The target is a bacterial Microcin J25-processing protein McjB C-terminal domain-containing protein.

Target sequence: MSRRLSVTWRIRAACVALIVPPLLRFASFGRVIAWLGSRVRARALPARDLDDAALARWVDGVLRRLPGPWHHSCLKRSVVLYHLLRGAGRPVELCIGVRREKGRGEALAAHAWLVRDGAPYLEPDPGVSLAHTMIARFPEPDTALSVACIPQSS

Starting minibinder: PNVNKVLVEIYDKVERSSGEEREKLEKLLLDFTAEAMSTFGEHGAKAKDPKLAYRIAKKYYKEYLEIVN

Backbone model:
């Protein structure tokens, strides 16, 4: 049986779920991620007994119940959990990727997910994540490691 | 322009670009992709709000042209 989240974690996660979607609406993605990263140390909570899967289920539930601008999406979910889990000391990364859709030729599908230890983390369907070409990873690697995620054609 | 066409065009241009132009296009692609996912979800938005989809696509296409021109 999964453990229930503490009241403190439920409240914090709900607050982050309320704040992140407007930030994504009104600021560039990179700026939002940088700002959230700067706030991680200031907002750390004890996480010894935190059940990450329970946190993910709680965040998904909150976002599903919220109206229009907060509507649940893979990006909103991933950014909220990225912030919360990094604040809990988990070494997660946020990944964004695209894939070409078969049968349309002129369409890209986009997805956002978390990675821990090189694998999709808390992902409802990890096979979906692995089918995408990564276009960004956070935290960003050093400049010497900024190998283009998108293949360069000559 | 629609969201899908603009995304594909930017992605394809990134593949053909290098240097500072490529860096700018990669940032634009990320911002556009993130806004599209945040606004329309995982399944795209063509059927649910075509006015908003057109407005977002037009915004990013204008920025794209400023970079490549």
């Amino acid at each position: 049986m999964s453990r229930r989240l503490s009241v403190t974690w439920r409240i914090r996660a709900a607050c982050v779920a309320l704040i992140v979607p407007p930030l994504l609406r009104f600021a560039s993605f990179g700026r939002v991620i940088a700002w959230l990263g700067s706030r991680v140390r200031a907002r750390a909570l004890p996480a010894r007994d935190l059940d990450d899967a329970a946190l993910a289920r709680w965040v998904d539930g909150v976002l599903r119940r919220l109206p229009g601008p907060w509507h649940h999406s893979c990006l909103k979910r991933s950014v909220v959990l990225y912030h919360l889990l990094r604040g809990a000391g988990r070494p997660v990364e946020l990944c964004i990727g695209v894939r070409r859709e078969k049968g349309r030729g002129e369409a890209l599908a986009a997805h956002a997910w978390l990675v821990r230890d090189g694998a999709p983390y808390l992902e409802p369907d990890p096979g979906v994540s692995l089918a995408h070409t990564m276009i960004a990873r956070f935290p960003e690697p050093d400049t010497a490691l900024s190998v283009a995620c998108i293949p360069q054609s000559s | 322009p629609n969201v899908n066409k603009v995304l594909v065009e930017i992605y394809d241009k990134v593949e053909r670009s290098s240097g500072e132009e490529r860096e700018k296009l990669e940032k634009l692609l990320l911002d556009f992709t993130a806004e599209a996912m945040s606004t329309f979800g995982e399944h795209g938005a063509k059927a649910k709000d075509p006015k908003l989809a057109y407005r977002i696509a037009k915004k990013y296409y204008k920025e794209y042209l400023e970079i490549v021109n």

All structures and binding outcomes here are computed predictions, with no affinity measurements behind them.

How does the starting binder fare with V8I, D31S, A34G and E35D?

Predicted binding is much weaker. Ile8 loses Val8's contact with target Glu106, and Gly34 only grazes target Phe29, where alanine had packed. The salt bridge from binder Glu15 to target Arg100 also goes. Glycine may loosen the second helix, but the four substitutions cannot be judged separately.

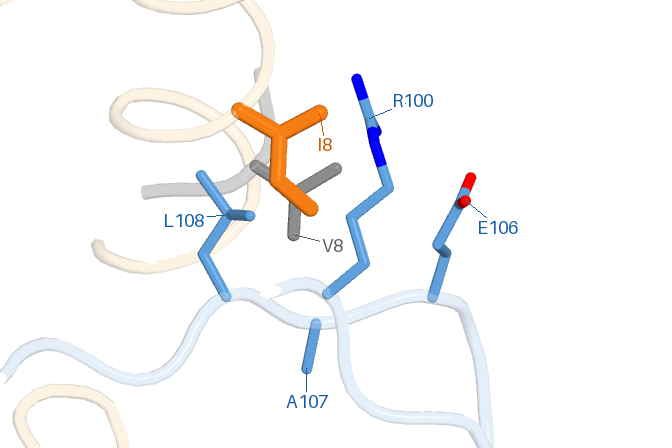
V8I beside target Glu106, Ala107 and Leu108, with the old side chain gray, the new one orange and target residues blue. Only one of the repeated predictions is pictured each time, with dashes for its possible hydrogen bonds; some don't hold up in repeat predictions, and the text doesn't count them.

What if D31S is paired with S18A instead?

The prediction is essentially unchanged, and the starting design remains the running best. Binder position 18 still brushes target Gln152, while position 31 gives up only glancing contacts with target Ser28, Phe29 and Gly30, which apparently contribute little.

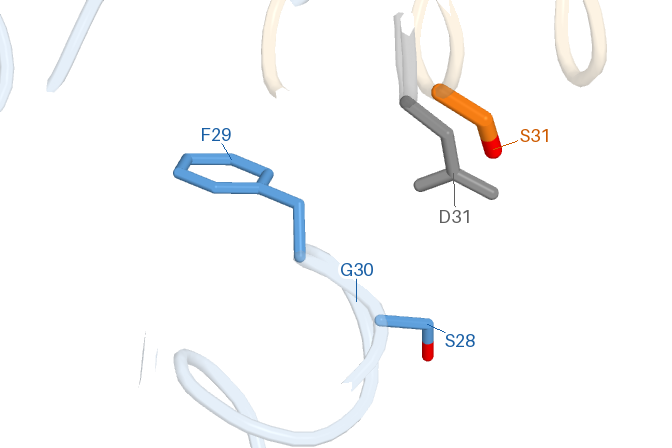
D31S near target Ser28, Phe29 and Gly30.

What comes of two aromatic substitutions, S18Y and M37F?

This variant comes out behind in the prediction. Phe37 gains target Cys74 but loses Ile96 and Ala112, which methionine reached, and Tyr18 finds no lasting partner. The rigid ring may fit this patch less well, though tyrosine could share the blame.

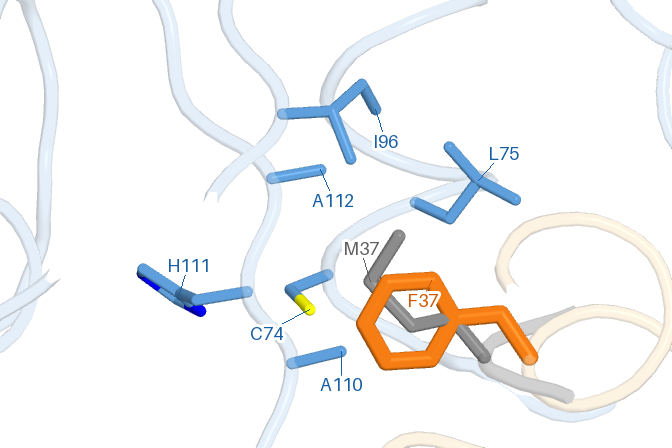
M37F among target Cys74, Leu75, Ile96, Ala110, His111 and Ala112.

How do L29F and M37L compare with the running best?

The calculation favors them, and both are carried forward. Binder Leu29 rested against target Ile135, whereas phenylalanine also reaches Val98 and Leu108. Leu37 meets target Cys74, Leu75, Ala110 and His111, just as Phe37 did. Wider hydrophobic coverage from position 29 is therefore a plausible source of the gain, although leucine's shape may help too.

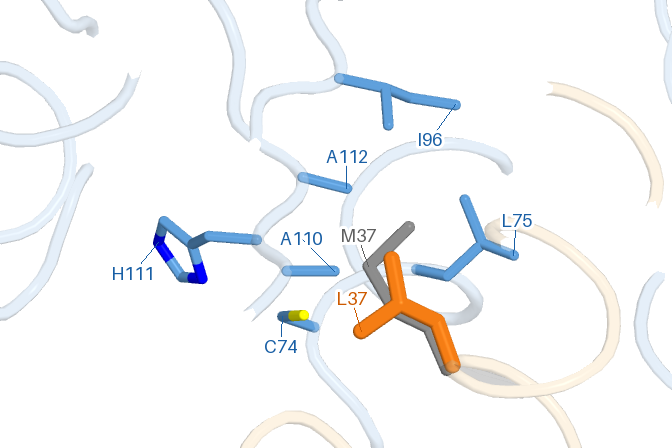
M37L among target Cys74, Leu75, Ile96, Ala110, His111 and Ala112.

What happens when S17Q, F29R, L30V and E42G are added?

They are predicted to destabilize the complex. Arg29 keeps only target Ile135, Val30 loses target Phe29, Gln17 drops the backbone hydrogen bond to target Gln152, and Gly42 leaves target Cys74. A charge on a hydrophobic surface is one likely cost among several.

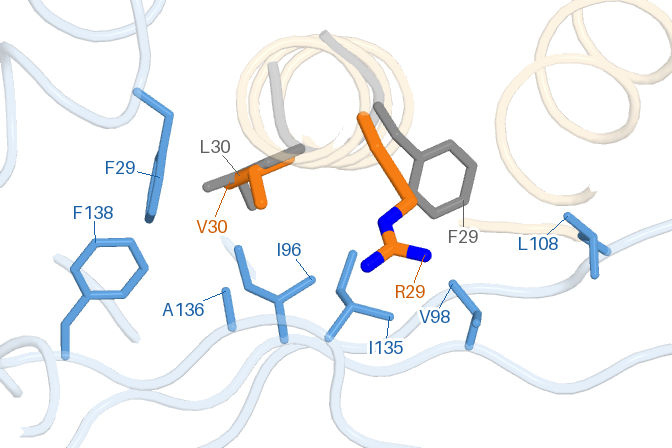
L30V and F29R with target Phe29, Val98, Leu108, Ile135 and Ala136.

Where do E26D and A34F leave the design?

It falls behind in the prediction. Asp26 settles against target Val147, and Phe34 adds target Leu24 and Leu75. However, binder Leu30 loses target Phe29, Leu37 loses target Cys74, and Ser38 loses its hydrogen bond to target Lys76. The bulky ring may gain contacts by displacing its neighbors.

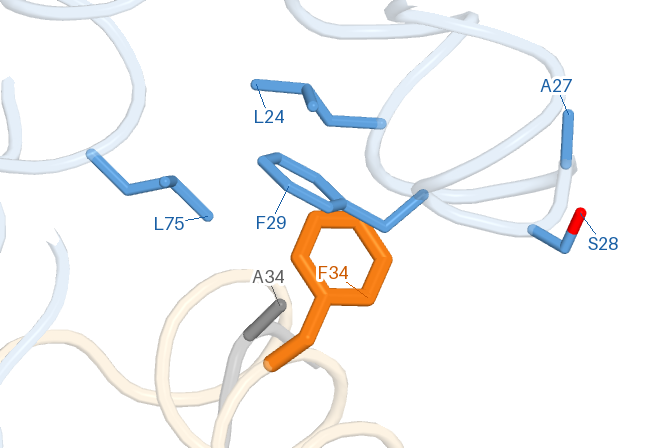
A34F beside target Leu24, Phe29 and Leu75.

What is the effect of F29L together with L37H?

The calculation strongly disfavors the pair. Returning to Leu29 surrenders target Val98 and Leu108, while His37 keeps target Leu75 and Ala110 but loses Cys74 and His111. Both sites lose packing, and a polar ring probably suits this largely nonpolar patch poorly.

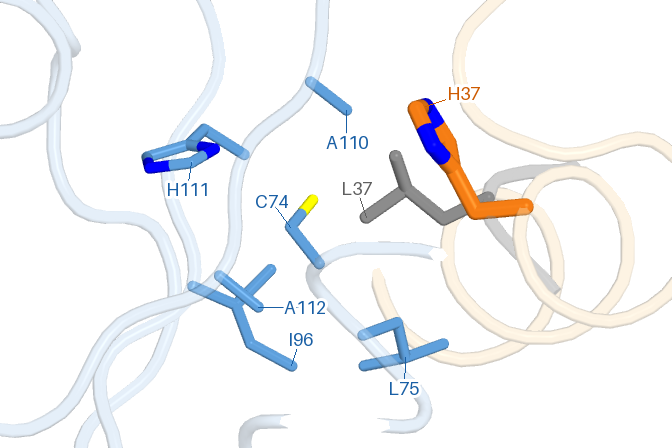
L37H with target Cys74, Leu75, Ala110 and His111.

How does a variant carrying V8I, V14I, R16E and L30F perform?

Its predicted binding is weaker. Both isoleucines keep the valines' partners, and binder position 16 still only skims target Ser153. Phe30 actually adds target Ile96, Phe138 and Val147, so the contacts do not explain the decline.

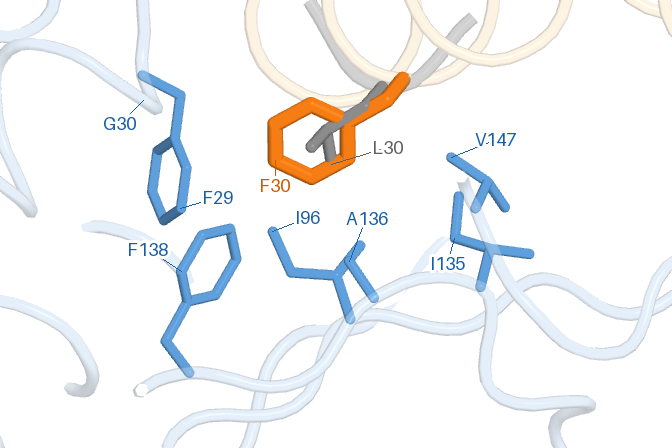
L30F among target Phe29, Ile96, Ala136, Phe138 and Val147.

Do S38D and K46L shift the prediction?

Not appreciably, so the running best stands. Ser38 made a backbone hydrogen bond to target Lys76. Asp38 forms a salt bridge with that lysine, hydrogen-bonds to target Ser73 and lies against target Leu75. Binder position 46 has no stable target contact either way. The cost of stripping water from the charges may offset the new bonds.

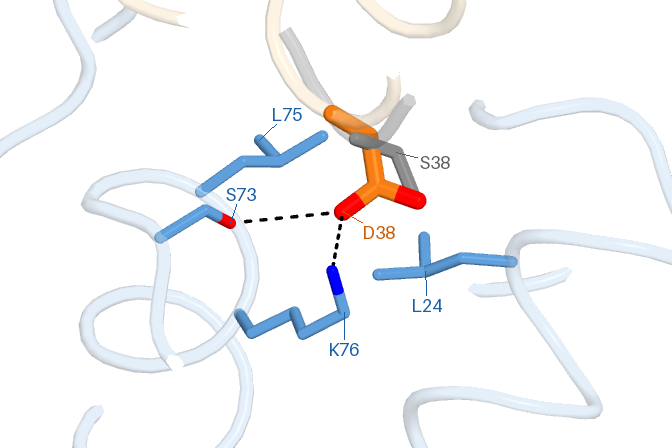
S38D beside target Ser73, Leu75 and Lys76.

What follows from Y11M and R22L?

The complex is predicted to be greatly destabilized. Met11 retains target Arg100, Leu108 and Ile150 but misses Val98. Arg22 had hydrogen-bonded to the backbone of target Ile150 and Pro151 and leaned on Gln152. Leucine's side chain cannot donate such bonds, and it disengages. Either loss could matter.

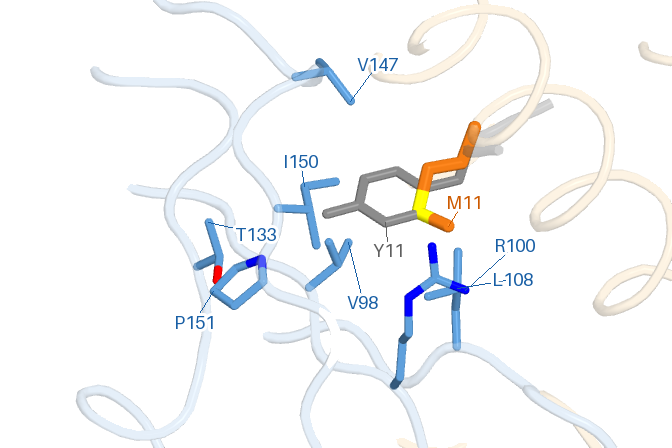
Y11M with target Val98, Arg100, Leu108 and Ile150.

How does the binder respond to V14K and A34D?

It comes out far behind in the prediction, with no reliable bound arrangement from which to read new contacts. In the running best, Val14 sits against target Ile150 and Ala34 against target Phe29. Burying charges at these hydrophobic spots is probably costly.

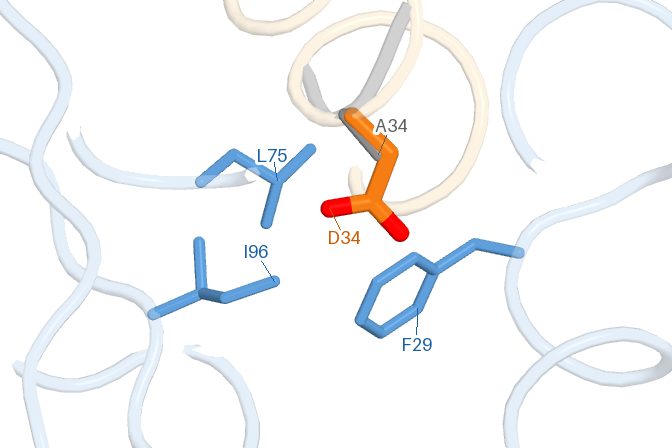
A34D laid onto the earlier design's pose, near target Phe29, Leu75 and Ile96.

What about L7W combined with L30V?

The calculation puts this variant about level with the running best, and it is not kept. Trp7 engages target Leu108 and Ala110, where leucine hardly reached Leu108. Val30 trades target Phe29 for Ile135. A gain and a loss may cancel, or both changes may be minor.

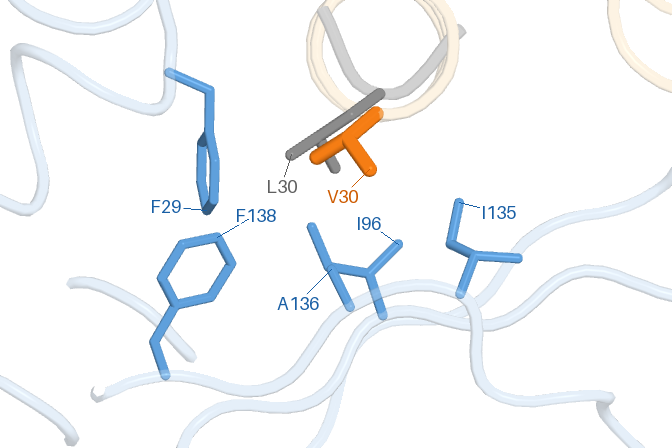
L30V near target Phe29, Ile135 and Ala136.

What do Y11S, E15K, E23A and D31H do together?

Predicted binding becomes far weaker. Ser11 loses tyrosine's broad packing, keeping only faint contact with target Leu108 and Ile150. Lys15 replaces a salt bridge to target Arg100 with a nearby like charge, and the hydrogen bonds to target Ser153 vanish. These seem likelier causes than the changes at binder positions 23 and 31, whose contacts were marginal.

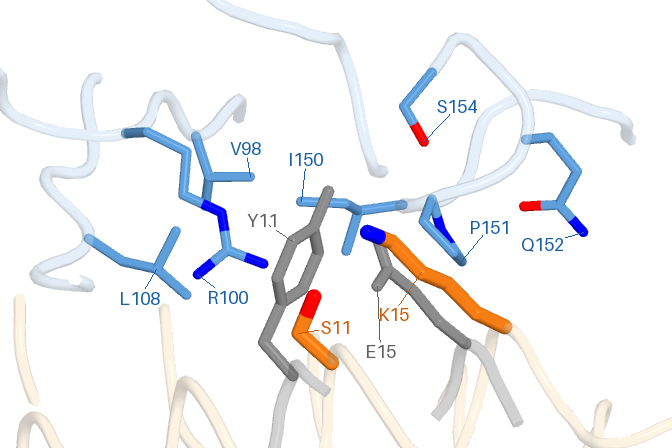
Y11S and E15K with target Val98, Arg100, Leu108 and Ile150.

What happens when S38D and K46L return alongside P1M and G44P?

This variant comes out ahead in the prediction, and all four substitutions join the running best. Asp38 again bonds to target Ser73 and Lys76. Pro44 just brushes target Leu108, and Met1 and Leu46 have no steady partners. Elsewhere, binder Asn4 and Asp31 gain hydrogen bonds to the backbone of target Glu106 and Gly30, respectively, and Leu30 regains target Ile96.

Since S38D and K46L alone made little difference, P1M or G44P appears to contribute, possibly in concert with them. Proline might stiffen the binder's loop, but no variant isolates it.

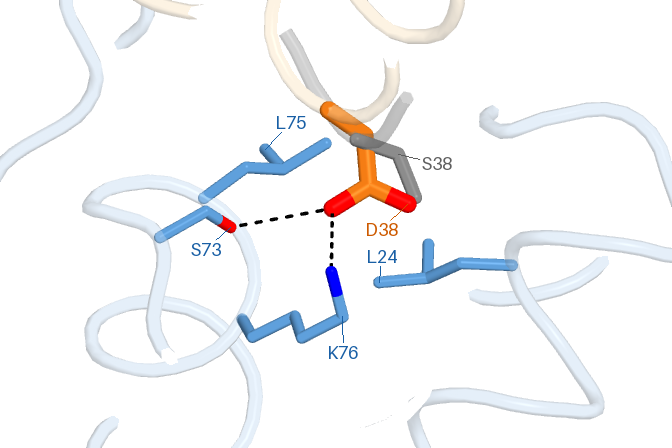
S38D with target Leu24, Ser73, Leu75 and Lys76.

How do L30Q and E42L affect this design?

They are heavily disfavored by the calculation. Polar Gln30 holds target Phe29 and Phe138 but loses Ile96 and Ala136. Glu42 had touched target Cys74 and hydrogen-bonded to target His111 and the Ala110 backbone, whereas Leu42 simply rests on target Ala109. Each site plausibly receives chemistry that suits it less well.

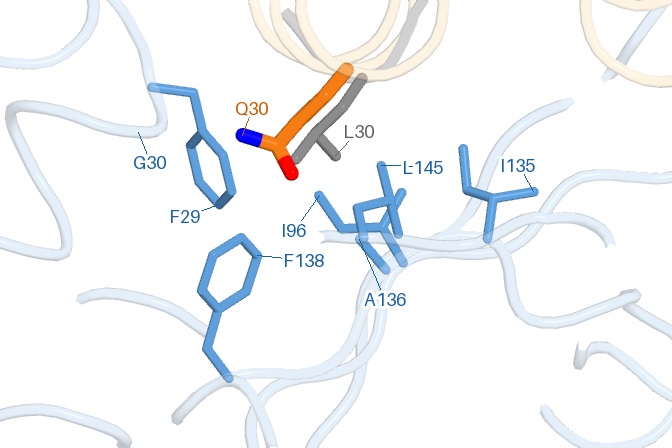
L30Q among target Phe29, Ile96, Ala136 and Phe138.

What results from E15F and L37N?

A large destabilization is predicted. Phe15 lies against target Pro151 but forfeits the bonds to target Arg100 and Ser153. Asn37 contacts only target Ala110, hydrogen-bonding to its backbone, and loses Cys74, Leu75, His111 and Ala112. The new contacts seem a poor exchange for a salt bridge and broad packing.

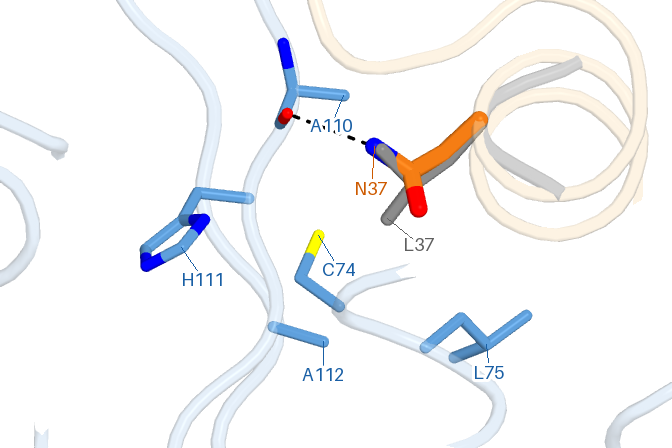
L37N with target Cys74, Leu75, Ala110, His111 and Ala112.

The best design overall carries P1M, L29F, M37L, S38D, G44P and K46L. Its interface is confidently modelled, and its predicted binding is much stronger than the starting design's.

Final sequence: MNVNKVLVEIYDKVERSSGEEREKLEKLFLDFTAEALDTFGEHPALAKDPKLAYRIAKKYYKEYLEIVN

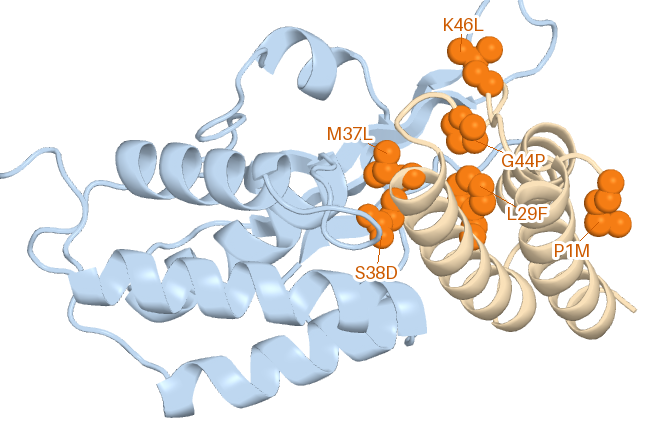
The whole final complex, with the target pale blue, the binder pale orange and side chains that differ from the start as orange spheres.

For this target, the predictions favor a hydrophobic center with matched polar contacts around it, though every preference is inferred from substitutions made in groups. Aromatic side chains at binder positions 11 and 29 cover target Val98, Leu108 and Ile150. Leucine suits position 30, against target Phe29, Ile96, Ala136 and Phe138, and position 37, against target Cys74, Leu75 and Ala110 through Ala112. Position 14 appears to need a nonpolar residue, and position 34 a small one such as alanine.

Around that center, the calculation favors Glu15 opposite target Arg100, Arg22 bonding to the backbone of target Ile150 and Pro151, and Glu42 beside target His111. Asp38 complements target Lys76, but comes with a predicted gain only when Met1 and Pro44 are also present. The disfavored variants suggest avoiding charged or polar residues at binder positions 14, 29, 30, 34 and 37, phenylalanine at 30, 34 or 37, glycine at 34, a smaller side chain at 11, and a positive charge facing target Arg100.